A minibinder on the surface of LpqH

The binder covers a patch of beta strands and adjoining loops on lipoprotein LpqH from Mycolicibacterium, a surface that mixes hydrophobic side chains with polar and charged ones. The binder has 85 residues and meets this patch with its second and third helices. All structures and outcomes here are computed predictions, plausible but never verified by measurement.

Target sequence: MNKLLLTVCATGTMLVAGCSGGGASETDALKLGDTDLGPVSSVSCSTDDGLTTITIDAAEKTVVKVTEEEEPTVRSVHIGEVGSSDRALVFIDAVSATGPEVTHQDRRYTIKGTGLGTSGDANQPVDTTFEIDVTCPK

Starting binder: HFMRLQRRTGRLAERLLRELKRIKRKYPGDYKRIKREIKRAEEEAVREFNRRLSEFLRLTGDEELGREAEGMYKTYLLIIFQAIA

Predicted starting complex, target first:
Amino acid sequence: MNKLLLTVCATGTMLVAGCSGGGASETDALKLGDTDLGPVSSVSCSTDDGLTTITIDAAEKTVVKVTEEEEPTVRSVHIGEVGSSDRALVFIDAVSATGPEVTHQDRRYTIKGTGLGTSGDANQPVDTTFEIDVTCPK
Amino acid sequence: HFMRLQRRTGRLAERLLRELKRIKRKYPGDYKRIKREIKRAEEEAVREFNRRLSEFLRLTGDEELGREAEGMYKTYLLIIFQAIA
Repeated sequence: MNKLLLTVCATGTMLVAGCSGGGASETDALKLGDTDLGPVSSVSCSTDDGLTTITIDAAEKTVVKVTEEEEPTVRSVHIGEVGSSDRALVFIDAVSATGPEVTHQDRRYTIKGTGLGTSGDANQPVDTTFEIDVTCPK
Repeated sequence: HFMRLQRRTGRLAERLLRELKRIKRKYPGDYKRIKREIKRAEEEAVREFNRRLSEFLRLTGDEELGREAEGMYKTYLLIIFQAIA
């Protein structure tokens, strides 16, 4: 009696129902230049002081910071890790003349732009496009 | 000449990092001012680097080492801008 109850609880819903953490949608997408960095395995979003941080787990870990204004502005994009990956990119609004295009509808963010990537020759920065299309979990 | 160019590139990058941190502390909560001052400081650093690179090329004619130093400088900029994001 007691062993069956413990087995059912341990096997079942707790491990499978791990959706309460970060999640991912099948429509989530991440591109660096022409390279697809998907599938996206996890998206998490947190907001502090009017700035939303979007953390994306995929072939390269990606972090986006975007303002919570009606017309959002992308503050930064980090794809991969500069210096250790040949698939990395940085965009910093503070040192850029133009920023990415951002669309925020409900929980979905679409962000497209150009940053300084390291794809191609090792550790040589080159202007590289990126596309991010993710949905923040509830 | 080569070792001097490398050391000066590193020192220039370190100066830029210190100035960017100072700007963020001086104008907390004023992102438009911070962005303007960071852009100004970055433009000044690029002008200084280009002046030093031109001097190196005039003195040595060593274009391959010049390209290597430029690559190092751009890599430093990426690291610095990551640190202040």

Each variant is built from the incumbent, the best design so far, and compared with it. Changes always refer to binder residues.

Say we engineer K35->Q/T75->I into the binder: gain, loss or no real change in binding? A large predicted loss. In helix 2, K35 forms a salt bridge with target D93, which neutral glutamine cannot reproduce, while T75 in helix 3 only grazes target N123 and P125. The variant has no reliable placement on the target. The missing charge is a plausible cause, but the two changes are not separated.

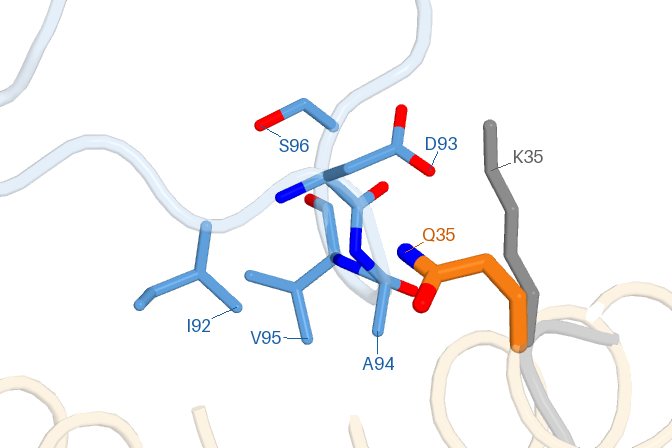
K35->Q near target D93 and A94, overlaid on the earlier design's pose, with the old side chain gray, the new one orange and target residues blue. Only one of the repeated predictions is pictured each time, with dashes for its possible hydrogen bonds; a bond that most other predictions lack is treated as absent in the text.

Does T75->H/F81->L make this a better binder? Yes, by prediction, and the variant becomes the incumbent. Both sites lie in helix 3. Histidine brushes target V82 and P125, a contact as light as threonine's. Leucine rests against target I92 and V95, as phenylalanine did, so this hydrophobic spot does not seem to need an aromatic ring. Such similar contacts do not reveal which change helps.

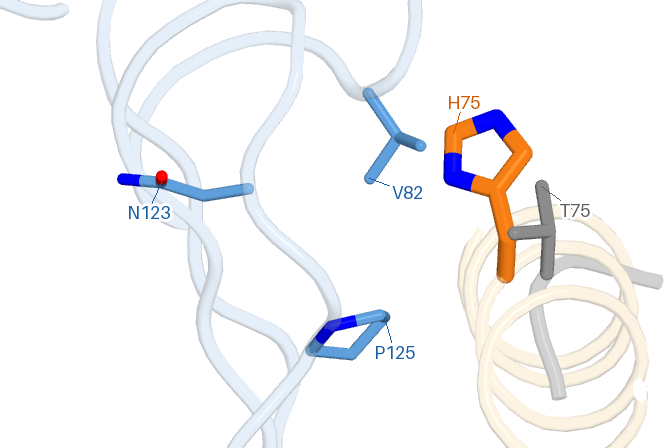
T75->H beside target V82, N123 and P125.

Can you tell whether G71->H/Q82->P compromises binding? It is predicted to, severely, and no dependable complex emerges. In helix 3, G71 skims target Q124 and P125, while Q82 hydrogen-bonds to target E81 and the backbone of target V82. Proline lacks those bonding groups and tends to disrupt helices, and histidine may crowd the space glycine leaves. Either could be responsible.

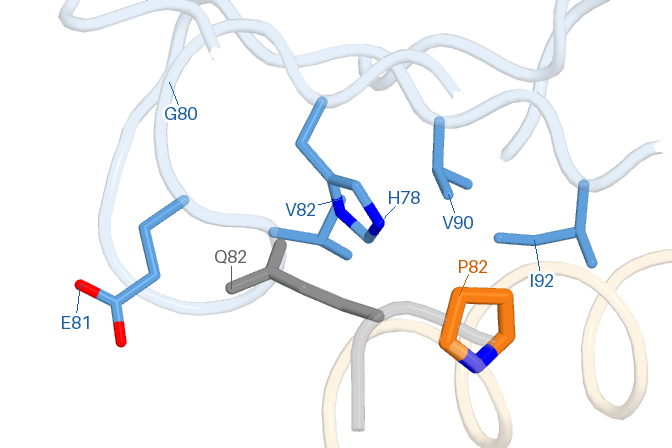
Q82->P near target H78, E81, V82 and V90.

How is the thermodynamic favourability of binding affected by K35->F/E68->L? It is expected to fall sharply, with the binder's position left uncertain. E68 in helix 3 has no lasting contact with the target, whereas K35 pairs with target D93. Phenylalanine offers that acid no partner, making it the likelier culprit, though it is not tested alone.

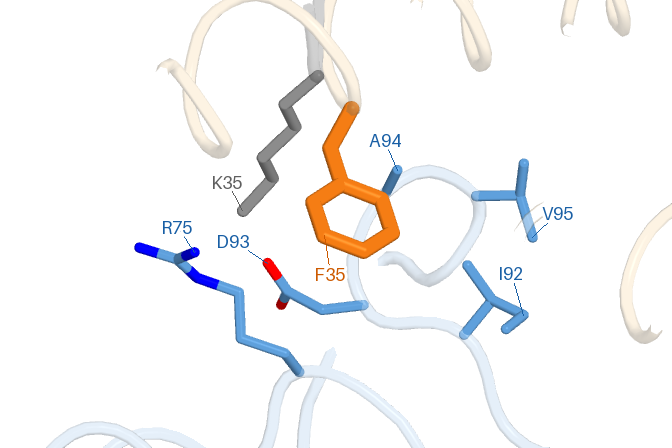
K35->F near target D93 and A94, overlaid on the earlier design's pose.

How does the E42->Y variant fare against the incumbent? Far worse in the prediction, with no trustworthy bound arrangement. E42 in helix 2 leans on target V95. Tyrosine is bulkier and uncharged, but it could reasonably lie against a valine, so the contacts do not explain the result.

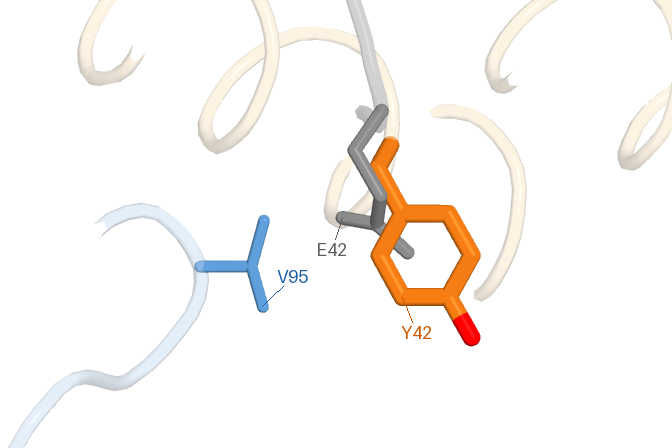
E42->Y near target V95, overlaid on the earlier design's pose.

Is L65->K/G71->A an upgrade? Yes, a predicted upgrade, and both changes carry forward. Position 65 in helix 3 makes no regular target contact with either side chain. Alanine at 71 keeps glycine's light touch on target Q124 and P125 and adds N123. Binder I79 now meets target V82 and binder L81 meets target V90, although binder L78 leaves target P125. Alanine may steady the helix and lysine may suit solvent better, but neither can take sole credit.

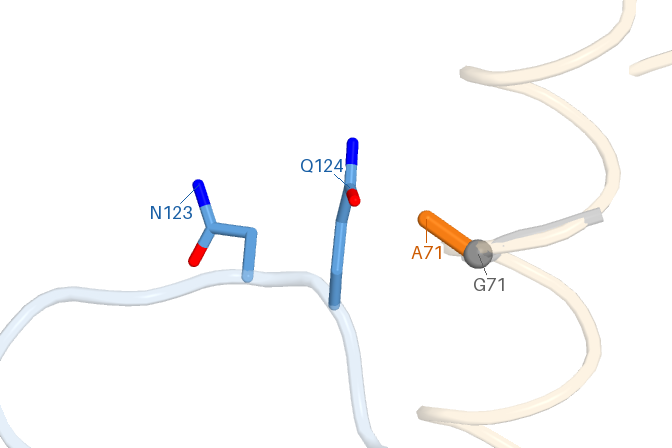
G71->A beside target N123 and Q124.

Suppose we introduce L78->V: does binding gain, lose or hold steady? No real change is predicted, so the incumbent stays. This helix 3 leucine nestles among target V82, V90 and L116. Valine gives up V90 but picks up T118 and P125, suggesting that a smaller hydrophobic side chain can settle a little differently and serve about as well.

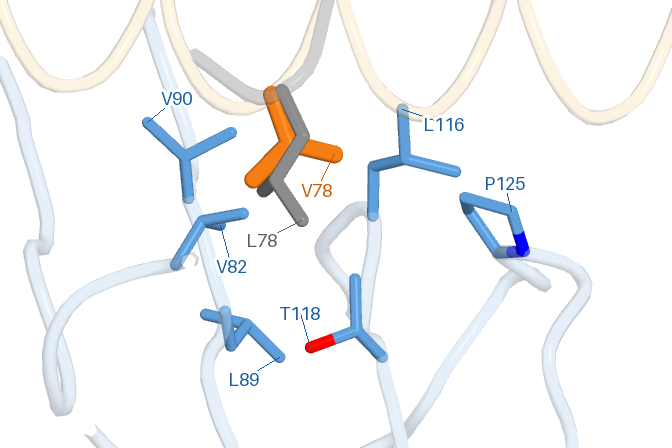
L78->V among target V82, V90, L116, T118 and P125.

Does P28->R improve the binder? Yes, the predicted gain is large, and this is the new incumbent. Position 28 sits in a loop and holds no steady contact with the target before or after. Elsewhere, binder Q82 gains hydrogen bonds with target H78 and the backbone of G80, binder L78 regains target P125, and binder L81 loses target V95. The benefit appears indirect, perhaps because the loop without proline lets the helices sit differently.

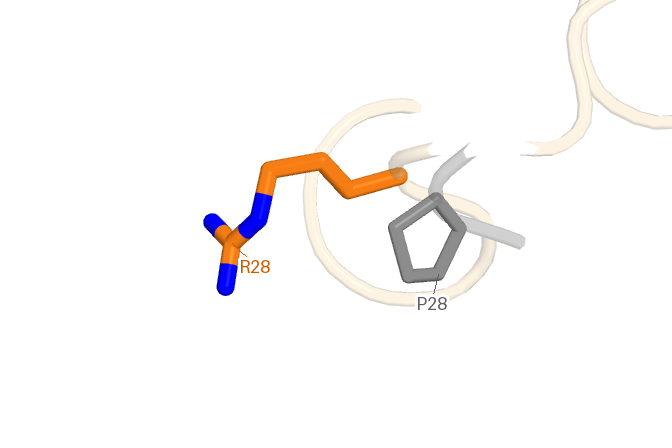
P28->R, with no target residue close enough to be drawn.

Does E42->L compromise binding? No, predicted binding is intact, though no better, and the incumbent stands. Leucine lies against target V95 just as glutamate did. Along helix 3, binder Q82 gains contact with target V82 while hydrophobic contacts with target L89, L116 and P125 drop away. Making position 42 greasier brings no net benefit here.

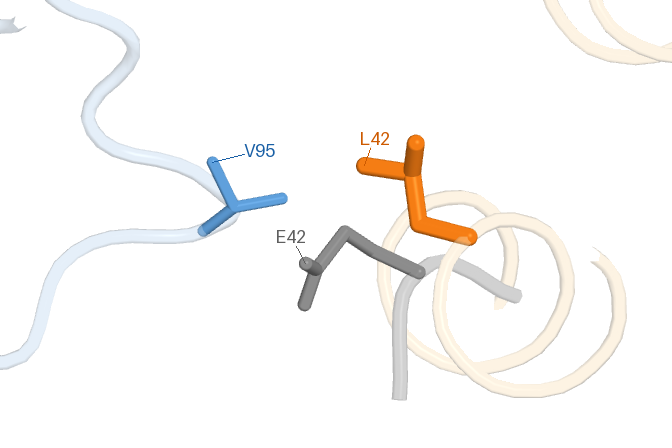
E42->L beside target V95.

What does K35->R/Q82->N do to the favourability of binding? It goes down steeply in the model, which cannot place the binder with confidence. Arginine keeps the charge that K35 presents to target D93, but changes its shape. Q82 by now hydrogen-bonds to the target backbone at I79, G80, V82 and L89, and asparagine, one carbon shorter, may not reach. Both substitutions look conservative, yet at least one is costly.

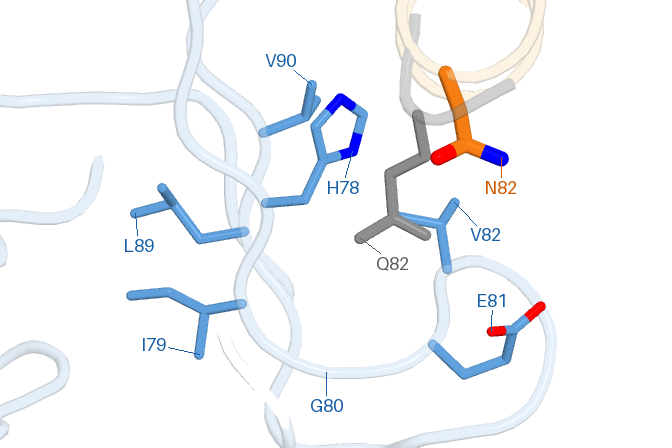
Q82->N near target H78, I79, G80, V82 and L89.

How does K35->Y/L81->F compare with the incumbent? Much worse, by prediction, and without a credible docked structure. Tyrosine removes the salt bridge to target D93, while phenylalanine adds bulk where L81 meets target V90 and I92. Since the starting binder accommodates F81, suspicion falls mainly on losing the lysine.

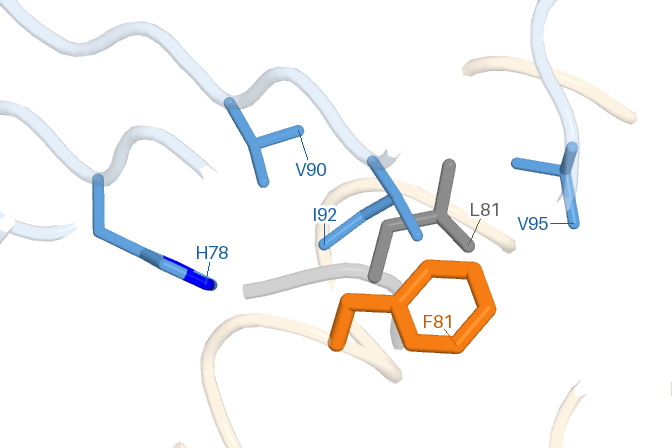
L81->F near target V90, I92 and V95.

Is G10->K/H75->T an upgrade? No, more of a predicted sidegrade, and neither change is kept. Position 10 in helix 1 stays clear of the target. H75 rests on target P125, whereas threonine only brushes P125 and V82. That closer histidine contact seems dispensable, unless the lysine offsets its loss.

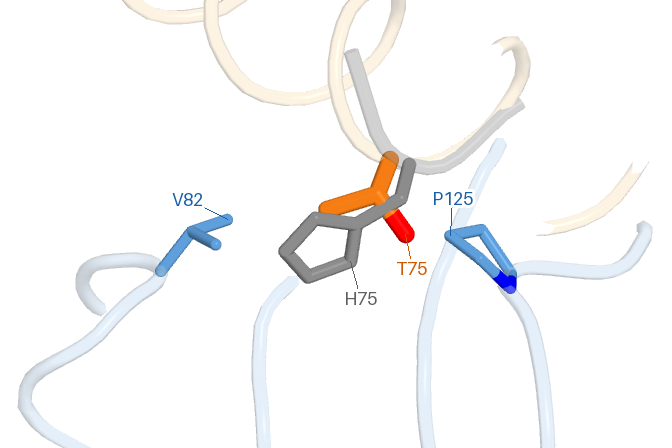
H75->T beside target V82 and P125.

Say we make Q82->D: gain, loss or no real change? A large loss is predicted. Aspartate hydrogen-bonds to target H78 and touches V82, but glutamine's bonds to the target backbone all disappear, and new contacts elsewhere do not compensate. Aspartate is shorter, cannot donate hydrogen bonds from its side chain and brings negative charge near target E81. This lone change points to glutamine's reach and amide group as important.

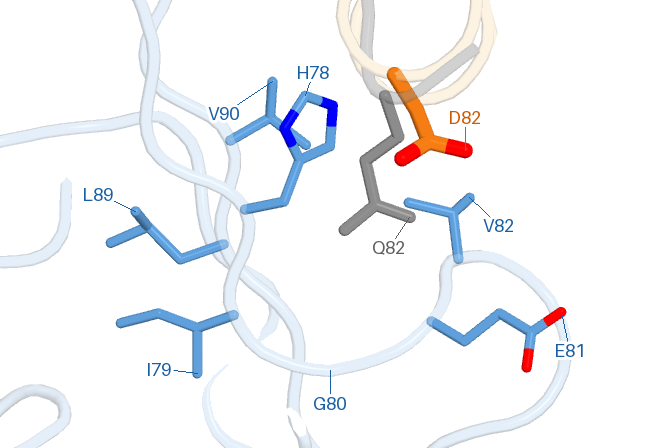
Q82->D near target H78, G80, E81, V82 and L89.

Does I38->V/A85->T make a better binder? No, a far worse one in the prediction, with no well-defined binding mode. I38 in helix 2 covers target A94, and the backbone of A85, at the binder's tail, hydrogen-bonds to target K65. Valine may leave a gap or branched threonine may crowd the tail; the pair cannot distinguish these possibilities.

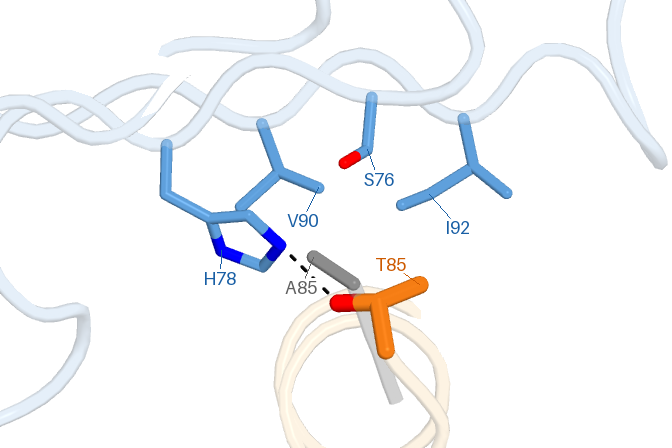
A85->T near target S76, H78, V90 and I92.

Can you say whether E70->I/A85->L weakens binding? Yes, predicted binding is badly compromised. In helix 3, isoleucine loses E70's faint contact with target Q124. Leucine at 85 reaches target H78 and I92, but the backbone bond to target K65 goes, as do binder L78's contact with target L89 and binder I79's with target V82. Extra bulk at the tail may shift the helix, though the paired change leaves doubt.

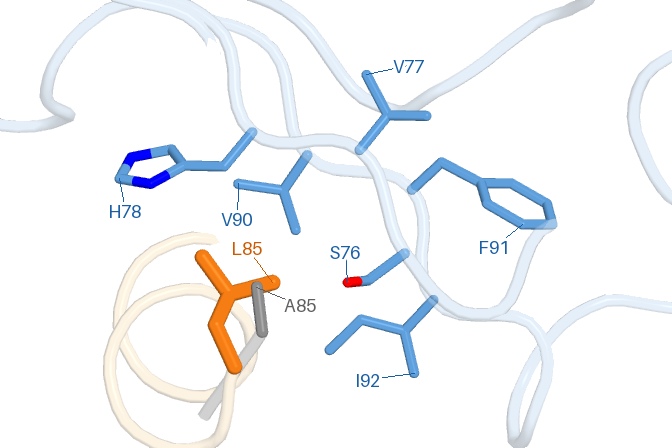
A85->L near target H78, V90 and I92.

How does E42->Y/H75->T affect the favourability of binding? It is predicted to go up, and the variant becomes the incumbent. Tyrosine lies on target V95, while threonine trades histidine's contact with target P125 for a lighter touch there and on V82. Binder L81 regains target V95 and binder L77 loses target L116. Threonine's earlier neutral showing, alongside G10->K, hints that tyrosine contributes. Yet E42->Y alone fares far worse in an earlier design, so its effect seems to depend on the rest of the binder.

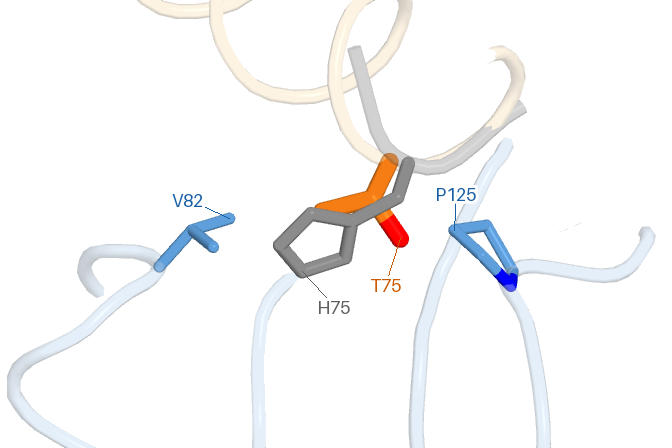
H75->T beside target V82 and P125.

How does the Y31->L/Q82->R variant fare against the incumbent? It is predicted to fare far worse. In helix 2, leucine keeps Y31's contact with target R75 but has no hydroxyl to bond with target D93. Arginine forms a salt bridge with target E81 and a hydrogen bond to H78, yet loses glutamine's bonds to the target backbone. The new charge pair apparently cannot cover the combined losses.

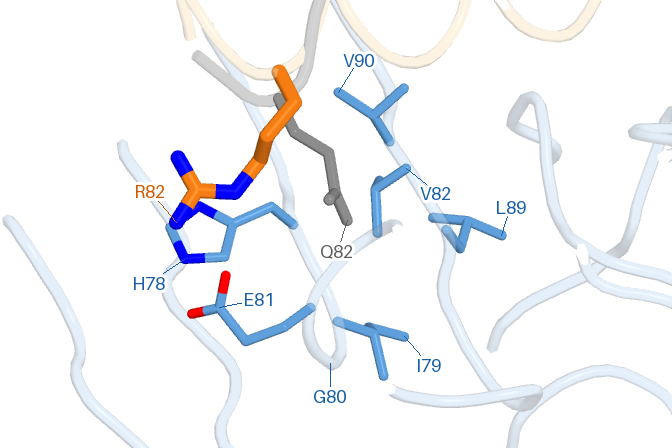
Q82->R near target H78, E81 and V82.

Is L78->N an upgrade? No, a predicted downgrade, so the incumbent remains. Leucine touches target V82, L89, V90, L116 and P125, while asparagine retains only V82 and P125. Binder K74 also loses its hydrogen bond to target Q124, and binder Q82 its bonds to target H78 and I79. Since valine is tolerated here earlier, polarity is a likelier problem than size.

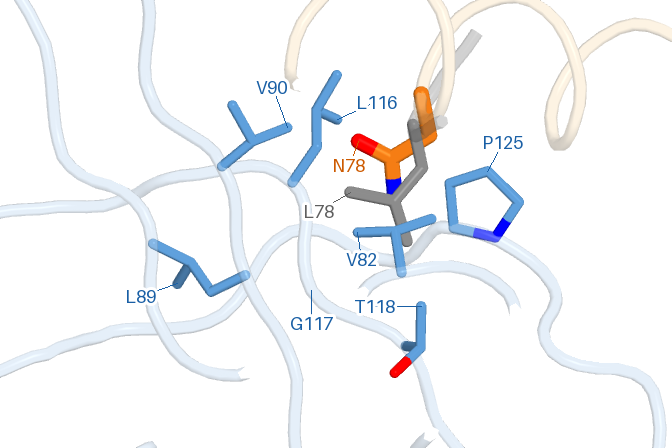
L78->N among target V82, L89, V90, L116 and P125.

The best design overall carries P28->R/E42->Y/L65->K/G71->A/F81->L, with position 75 back at threonine. It is predicted to bind far better than the starting binder, through a confidently modelled interface.

Final binder: HFMRLQRRTGRLAERLLRELKRIKRKYRGDYKRIKREIKRAYEEAVREFNRRLSEFLRLTGDEEKGREAEAMYKTYLLIILQAIA

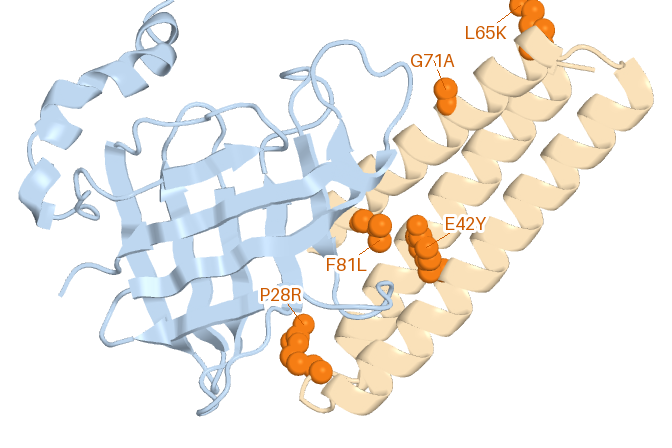
The final complex, with the target pale blue, the binder pale orange and side chains that differ from the start shown as orange spheres.

On helix 3, the predictions favour glutamine at binder position 82, bonding to the target backbone at I79, G80, V82 and L89. They favour a hydrophobic side chain at 78, leucine or valine, for the patch around target V82 and L116, and leucine at 81 against target V90, I92 and V95. Binder I79 and K74 extend this face to target V82 and Q124. On helix 2, they favour K35 and Y31 as partners for target D93, with I38 over target A94, although these are only ever changed in pairs. Tyrosine at 42 suits target V95 only in the later design. Away from the main contacts, arginine is favoured over proline at 28, and small alanines at 71 and 85 fit the best design.

The predictions argue against replacing Q82 or putting a polar side chain at 78, and more tentatively against replacing K35 or enlarging A85. On this surface, a new contact is unlikely to repay the loss of well-placed hydrogen bonds.